User: The target is ferrous iron transport protein A from Facklamia, or possibly one domain of it, and the binder is a nanobody.

Target sequence: MNTLTLNYLRKGESAKILHVYGHADQKKHLTNLGFVPGVYITIISTQEEEMIIKLKGSRLGVSKEFTKNVTIERININEKELVPLSQLMAGSQAKVARVDGEAQFRRRIMDMGITKNAIIDLVKLAPLGDPLEIRVRGYQLSIRKSEADSVQTVVISGGVRHA

Starting nanobody: QVQLQESGGGLVQAGGSLRLSCAASGTLSSNYREGWYRQAPGKEREFVAAITGGGTIYYADSVKGRFTISRDNAKNTVYLQMNSLKPEDTAVYYCAVKVFFSSSTDFLRYWGQGTQVTVSS

The two are predicted to dock like this:
Amino acid sequence: MNTLTLNYLRKGESAKILHVYGHADQKKHLTNLGFVPGVYITIISTQEEEMIIKLKGSRLGVSKEFTKNVTIERININEKELVPLSQLMAGSQAKVARVDGEAQFRRRIMDMGITKNAIIDLVKLAPLGDPLEIRVRGYQLSIRKSEADSVQTVVISGGVRHA
Amino acid sequence: QVQLQESGGGLVQAGGSLRLSCAASGTLSSNYREGWYRQAPGKEREFVAAITGGGTIYYADSVKGRFTISRDNAKNTVYLQMNSLKPEDTAVYYCAVKVFFSSSTDFLRYWGQGTQVTVSS
């Protein structure tokens, strides 16, 4: 039961778009935005008349009625499929599942905004994978590979590097 | 692919003026409304001003006569000129573009990230 309509998702959940139904002018406009099958979205907030989603870095409000016309596949967290942040390819997006390590280390990483369920965009990698440039909570920062090794993620989009 | 880039916010004394800008890239709509909204701490986001594709302009009562919305079609930029600013105008100001569809009551709304306007007494 991973397939449902967009109106059932809640703040913080992520999904892959499967189908977009509606009138031709709506579908044409949405296609130009990249709101198409195969693309990933994250729910930012749910208002009375619209749902605000994140799509490729943009904040897009869609009317509540329209959300009933979008079928999606909910992204499940599977502990056996977790990938260290350090192993993602540039351009990838991932959700933080947990931060490993000793308490002092974990606190420092969390103070940077790298907390459970945070969405991370991997902006670029230096040639040897160290440091990593990431975007989290609307700002960019550099982190060391040793720090990224301790951040377990679920890949939303993009790829994993072969180590 | 539409992105909205807001600028012009800041700190100003009561009675002063600010001009906000909202640059849009990749706008394709033929039936749209560009507008400004604001949200003060602890309050819901409220309408400020809008301009339609056809040039019709709307203002909230609280800003009428003090704020002016305008559009530069060559630059694809919408402006909000804010004069005679009051402390109650303090808020995060958001640019938005609402797109309507001819066969439906459905809509899409692109939101900017917001720019802080603070009016000190």
């Amino acid at each position: 039961m991973n397939t449902l309509t967009l109106n059932y998702l809640r703040k913080g959940e992520s999904a892959k778009i499967l189908h977009v139904y509606g009138h031709a002018d709506q579908k044409k406009h949405l296609t130009n935005l990249g709101f198409v099958p195969g693309v990933y979205i994250t729910i930012i907030s749910t208002q009375e008349e619209e749902m605000i989603i994140k799509l490729k870095g943009s904040r897009l409000g869609v009317s509540k009625e329209f959300t009933k016309n979008v079928t999606i596949e909910r992204i499940n967290i599977n502990e056996k499929e977790l990938v260290p942040l350090s192993q993602l390819m540039a351009g990838s997006q991932a959700k933080v599942a947990r931060v490993d390590g000793e308490a002092q280390f974990r606190r420092r990483i969390m103070d940077m905004g790298i907390t459970k369920n945070a969405i991370i965009d991997l902006v670029k990698l230096a040639p040897l994978g160290d440091p990593l440039e990431i975007r989290v909570r609307g700002y960019q920062l550099s982190i060391r590979k040793s720090e990224a090794d301790s951040v377990q993620t679920v890949v939303i989009s993009g790829g994993v590097r072969h180590a | 692919q539409v992105q909205l880039q807001e600028s012009g916010g800041g700190l100003v004394q009561a009675g002063g003026s600010l001009r906000l800008s909202c640059a849009a890239s990749g706008t394709l709509s033929s039936n749209y409304r560009e507008g400004w909204y604001r949200q003060a701490p602890g309050k819901e986001r409220e309408f400020v001003a809008a301009i339609t594709g056809g040039g019709t302009i709307y203002y909230a009562d609280s800003v009428k006569g003090r704020f002016t919305i305008s559009r530069d079609n060559a630059k694809n930029t919408v402006y909000l000129q804010m004069n005679s600013l009051k402390p109650e105008d303090t808020a995060v100001y958001y640019c938005a573009v609402k797109v309507f569809f001819s066969s439906s009551t459905d809509f899409l709304r692109y939101w900017g990230q917001g720019t802080q306007v603070t009016v000190s007494s």

Where do they meet?

Reply: The site combines the target's helical residues, including D25, Q26, H29, E65 and F66, with strands carrying E50 and L60 to S63. The nanobody's CDR3 loop lies across both, pairing its backbone with target G61 and S63. Numbering is sequential along each chain, not by an antibody scheme. All structures and outcomes here come from computer prediction, with nothing measured in a lab.

User: What happens in the first round, with S102H and D106N?

Reply: Computed binding goes up, making this the incumbent, the best design so far and the base for further mutations. Serine 102 only grazes target D25, whereas histidine hydrogen-bonds to it and rests against both it and target H23. Asparagine 106 keeps the hydrogen bond to target Q26, loses one to S63, and moves from F66 to E65. Shedding a negative charge plausibly suits this acidic patch, but the two effects cannot be separated.

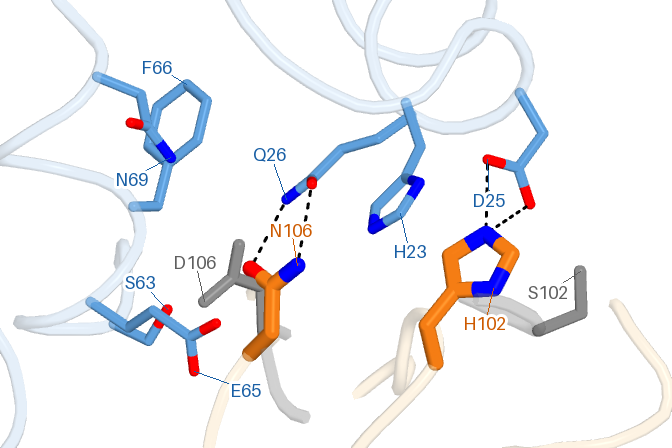
S102H and D106N near target H23, D25, Q26 and E65, with old side chains gray, new ones orange and target residues blue. Dashes in these pictures mark polar contacts in a single prediction; only those that persist from model to model count as bonds in the text.

User: What about F101S with T105S?

Reply: Computed binding goes down, so the incumbent stays. The binder's F101 ring covers target D25, Q26 and H29, while serine scarcely reaches D25. Position 105 also loses its hydrogen bonds to target S63 and E65, despite keeping a hydroxyl. Either loss could be responsible.

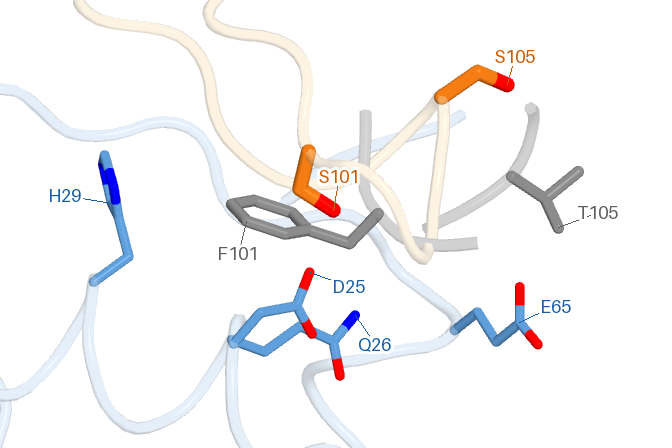
F101S and T105S with target D25, Q26, H29 and E65.

User: And H102I with F107L?

Reply: That pair sends computed binding down sharply. In the incumbent, H102 hydrogen-bonds to target D25, and F107 lies against target E49, E50 and S63. The variant cannot be placed reliably, so its contacts are unknown, though isoleucine has no polar group for that bond and leucine lacks a flat ring.

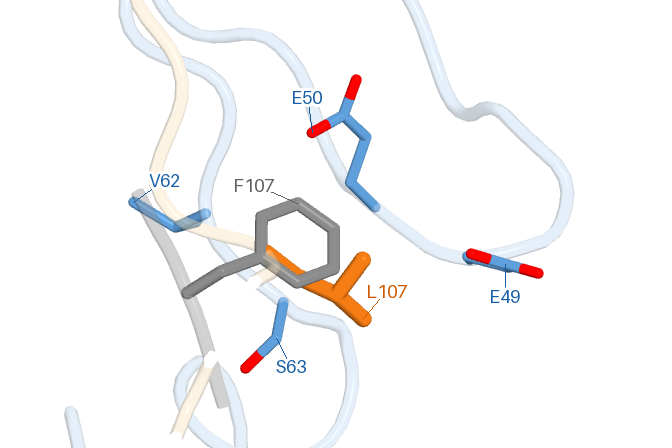
F107L beside target E49, E50, V62 and S63.

User: How do F101T, H102Q and R109N fare together?

Reply: Computed binding goes far down, again without a dependable pose. Besides replacing two rings at the interface, this round removes the charge behind the salt bridge from binder R109 to target E50. Each change is a plausible cost, but none is isolated.

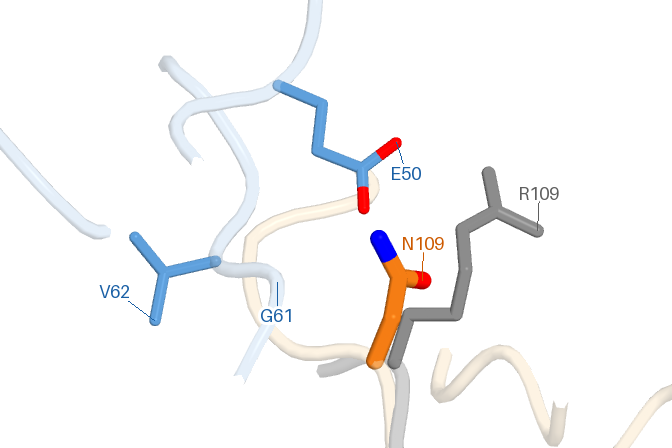
R109N laid onto the earlier design's pose, with target E50, G61 and V62.

User: What does F107W do alone?

Reply: Computed binding goes up, and tryptophan joins the incumbent. It keeps phenylalanine's contacts with target E49, E50 and S63, including the backbone hydrogen bonds, and also reaches V62. The larger ring probably covers the strand more fully, outweighing some packing lost by binder R109 and W111.

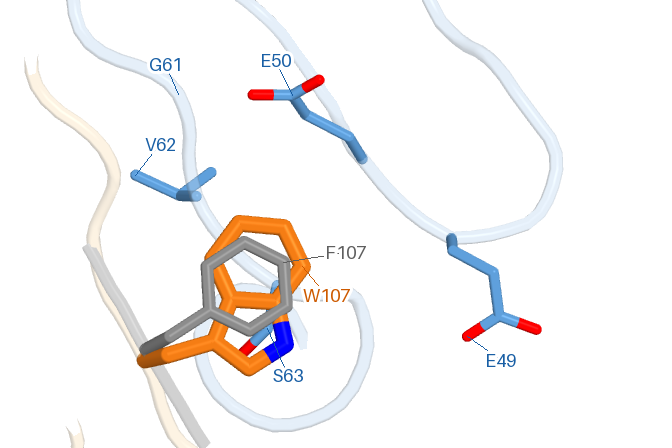
F107W with target E49, E50, V62 and S63.

User: What comes of F101H and S103D?

Reply: They bring computed binding down steeply. Histidine 101 still meets target Q26 and H29, as phenylalanine does, but is more polar. Serine 103 hydrogen-bonds to target E65, whereas aspartate finds no lasting contact, perhaps because the two acids repel. Binder T105 and N106 lose interactions with that glutamate too.

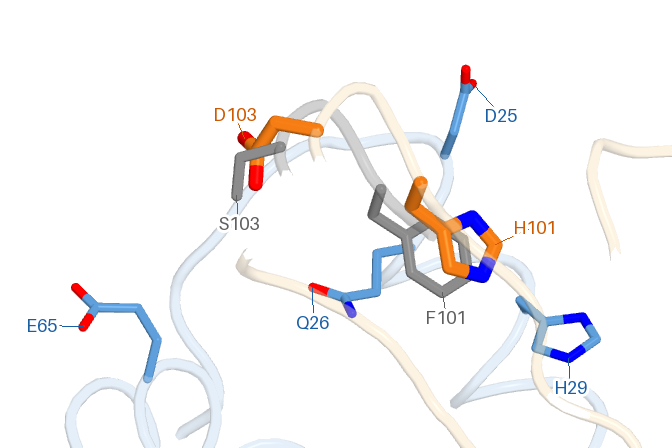
F101H and S103D near target D25, Q26, H29 and E65.

User: How about F101Y, W107S and L108F?

Reply: Computed binding goes down a long way, and the nanobody shifts. Tyrosine 101 keeps target H29 but loses Q26. Serine 107 gives up tryptophan's packing and its backbone pairing with target S63. Position 108 leaves the target's hydrophobic cluster of L30, L60, V62 and F66 for H29 and L33, which may mean that a ring fits the cluster poorly.

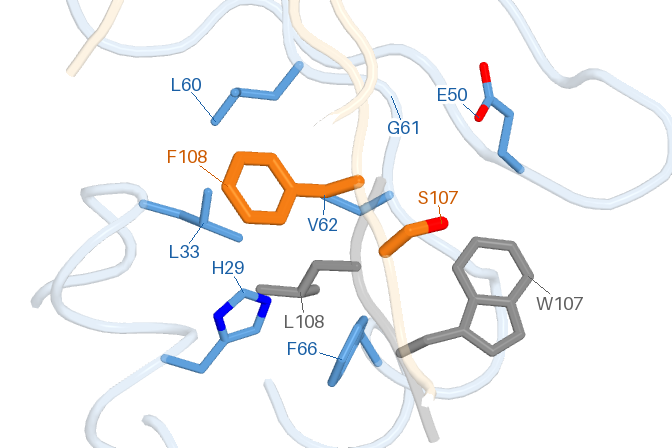
W107S and L108F amid target H29, L33, E50, L60, V62 and F66.

User: And T105P with L108Y?

Reply: Computed binding is down by a wide margin. Proline, lacking both a hydroxyl and a backbone NH, loses threonine's hydrogen bonds to target S63 and E65. Tyrosine 108 touches target L33 and L60 but loses the rest of leucine's cluster. This again suggests that 108 has little room for a ring, although proline may share the blame.

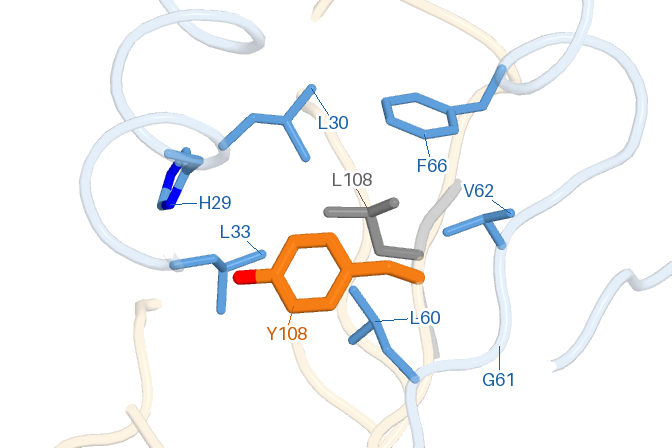
L108Y with target L30, L33, L60, V62 and F66.

User: What is the effect of N106S?

Reply: Computed binding goes down. Asparagine hydrogen-bonds to target Q26 and leans on E65, while the shorter serine contacts F66 instead. Binder H102 and S103 also lose hydrogen bonds, so asparagine may help seat this whole stretch of the loop.

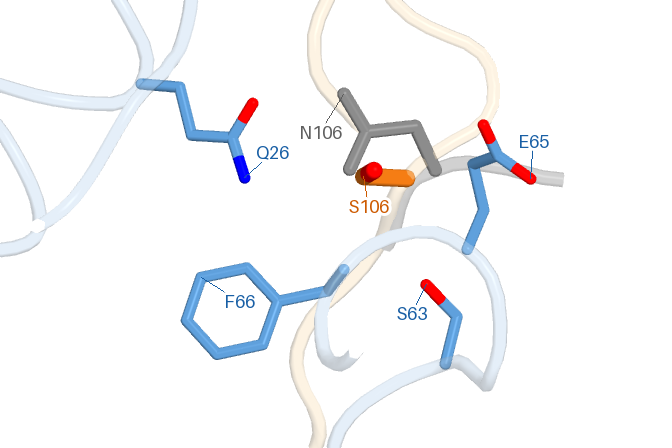
N106S beside target Q26, S63, E65 and F66.

User: What happens with G53S, H102S and W107F?

Reply: This round takes computed binding far down. Binder position 53, in CDR2, has no persistent target contact with either residue. The other mutations restore starting residues: 102 loses target H23 and the hydrogen bond to D25, and 107 loses target V62. Undoing those gains is a likely explanation.

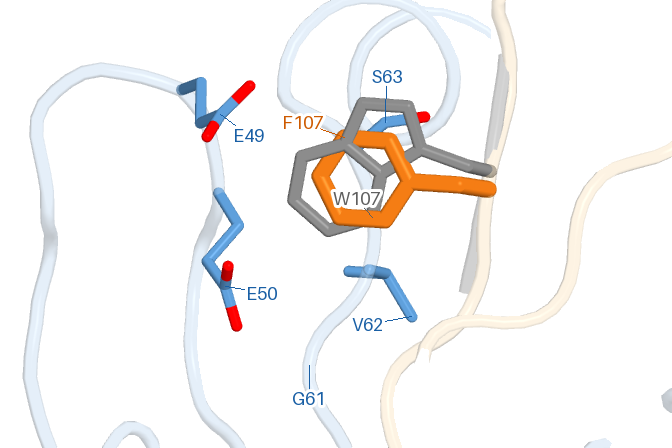
W107F near target E49, E50, V62 and S63.

User: What about S30L, T105R and L108I?

Reply: Computed binding goes up, and all three pass into the incumbent. In CDR1, leucine 30 reaches target D25 and H29, where serine has no stable contact. Arginine 105 loses the hydrogen bond to target E65 but stays against it, possibly helped by opposite charges, and keeps the backbone bond to S63. Isoleucine 108 holds target L60, V62 and F66 while releasing target L30, which binder F101 now touches. No single mutation can take the credit.

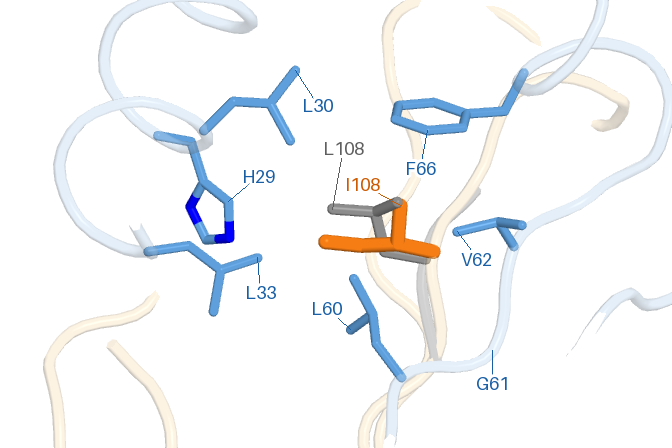
L108I among target L30, L60, V62 and F66.

User: And L28I by itself?

Reply: Up goes computed binding, so this becomes the incumbent. Neither leucine nor isoleucine at binder position 28 makes a lasting target contact, and binder W107 loses its contact with target E49. The contacts do not explain the gain.

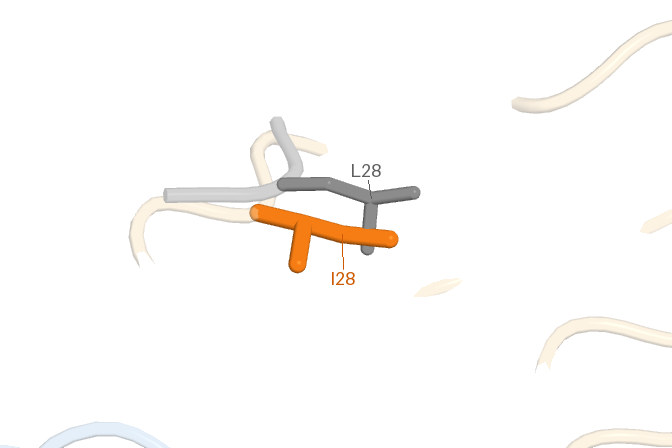
L28I, with no target residue close enough to be drawn.

User: How do H102L, W107L and R109L fare?

Reply: Computed binding goes down heavily, and no trustworthy pose emerges. Leucine cannot reproduce histidine's hydrogen bond to target D25, tryptophan's broad cover of target E50, V62 and S63, or arginine's salt bridge to E50. Hydrophobicity alone seems a poor substitute for this set of interactions.

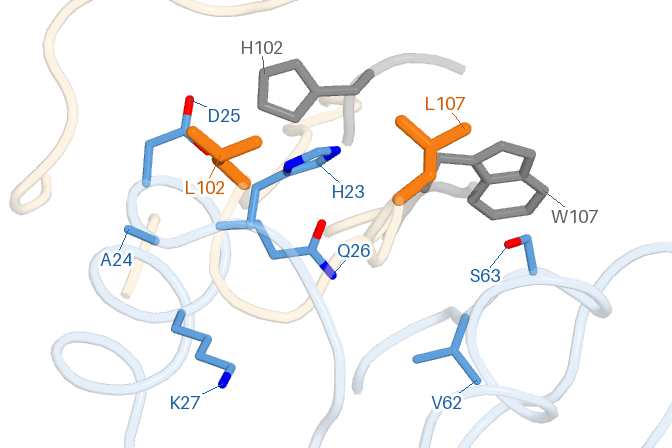
H102L and W107L laid onto the earlier design's pose, near target H23, D25, V62 and S63.

User: What follows from L30Y, F101L and N106K?

Reply: Computed binding goes down markedly, with a shift in pose. The binder's tyrosine 30 keeps target H29 and trades packing against D25 for a hydrogen bond to its backbone. Leucine 101 makes a backbone hydrogen bond to target Q26 but packs only against F66, whereas phenylalanine also covers target Q26, H29 and L30. Lysine 106 meets target E65, as asparagine does. The reduced packing at 101 is a reasonable suspect.

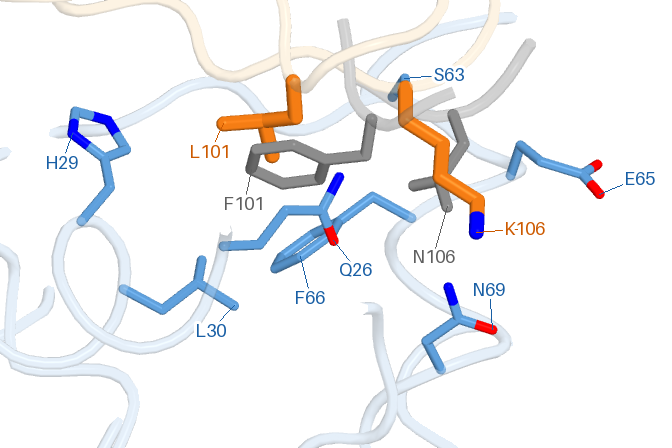
F101L and N106K with target Q26, H29, L30, E65 and F66.

User: What does W107F do on its own?

Reply: It drives computed binding far down. Phenylalanine preserves the backbone pairing with target S63 and touches E49, but loses V62. Binder L30 and V99 also come away from target H29. This single mutation supports tryptophan directly, and suggests that its bulk helps position distant parts of the interface.

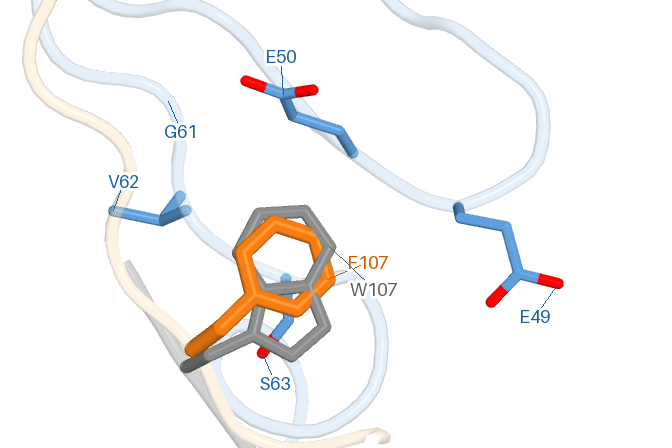
W107F alongside target E49, E50, V62 and S63.

User: And V99T?

Reply: Computed binding goes down sharply. Valine sits against target H29, while threonine, similar in shape but with a hydroxyl replacing a methyl, only brushes it. Binder L30 loses target D25, and binder F101 loses target L30. A nonpolar side chain here probably supports the surrounding packing.

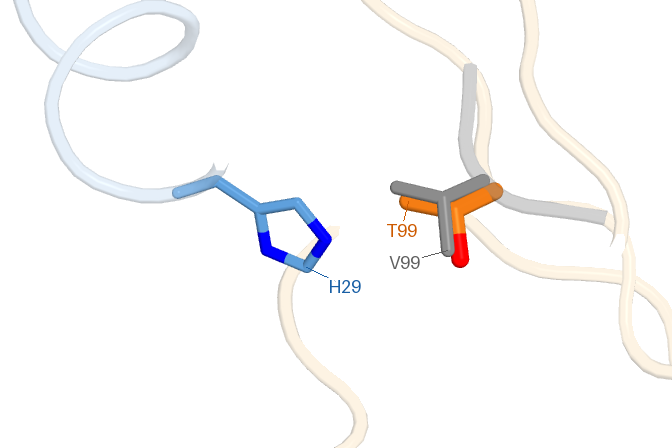
V99T beside target H29.

User: Which design is best overall, and what does this target want?

Reply: The best is the incumbent from round twelve, carrying L28I, S30L, S102H, T105R, D106N, F107W and L108I. Its computed binding is far above the start's, and its interface is predicted with confidence.

Final nanobody: QVQLQESGGGLVQAGGSLRLSCAASGTISLNYREGWYRQAPGKEREFVAAITGGGTIYYADSVKGRFTISRDNAKNTVYLQMNSLKPEDTAVYYCAVKVFFHSSRNWIRYWGQGTQVTVSS

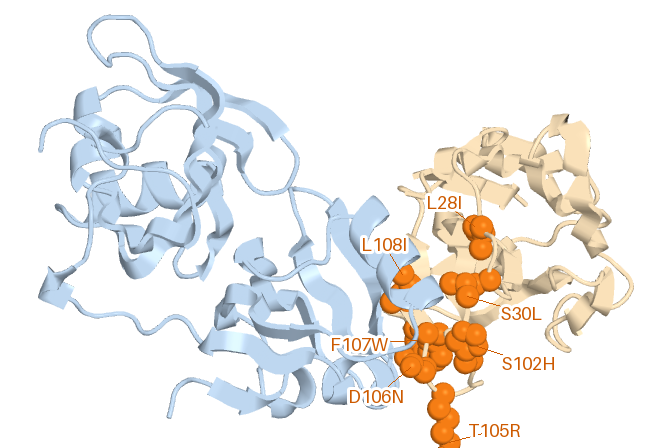
The whole final complex, with the target pale blue, the binder pale orange and side chains that differ from the start as orange spheres.

Along the target's strands, the predictions favor tryptophan at binder position 107 and arginine at 109, their backbones paired with target S63 and G61 and the arginine bridging to E50. Between them, 108 suits isoleucine or leucine against target L60 and F66. Binder Y110 and W111 hydrogen-bond to target H29 and E50 respectively, though neither is varied.

On the helical side, they favor nonpolar packing around target H29 from binder L30, V99 and F101, with histidine at 102 bonding to target D25 and asparagine at 106 beside target E65. Threonine or arginine at 105 keeps a backbone bond to target S63, and isoleucine at binder position 28 helps for no evident reason.

The clearest things to avoid, from single mutations, are threonine at 99, serine at 106 and phenylalanine at 107. Combined mutations argue less firmly against smaller or more polar residues at 101, replacing H102 or R109, an acid at 103, proline at 105 and aromatic rings at 108.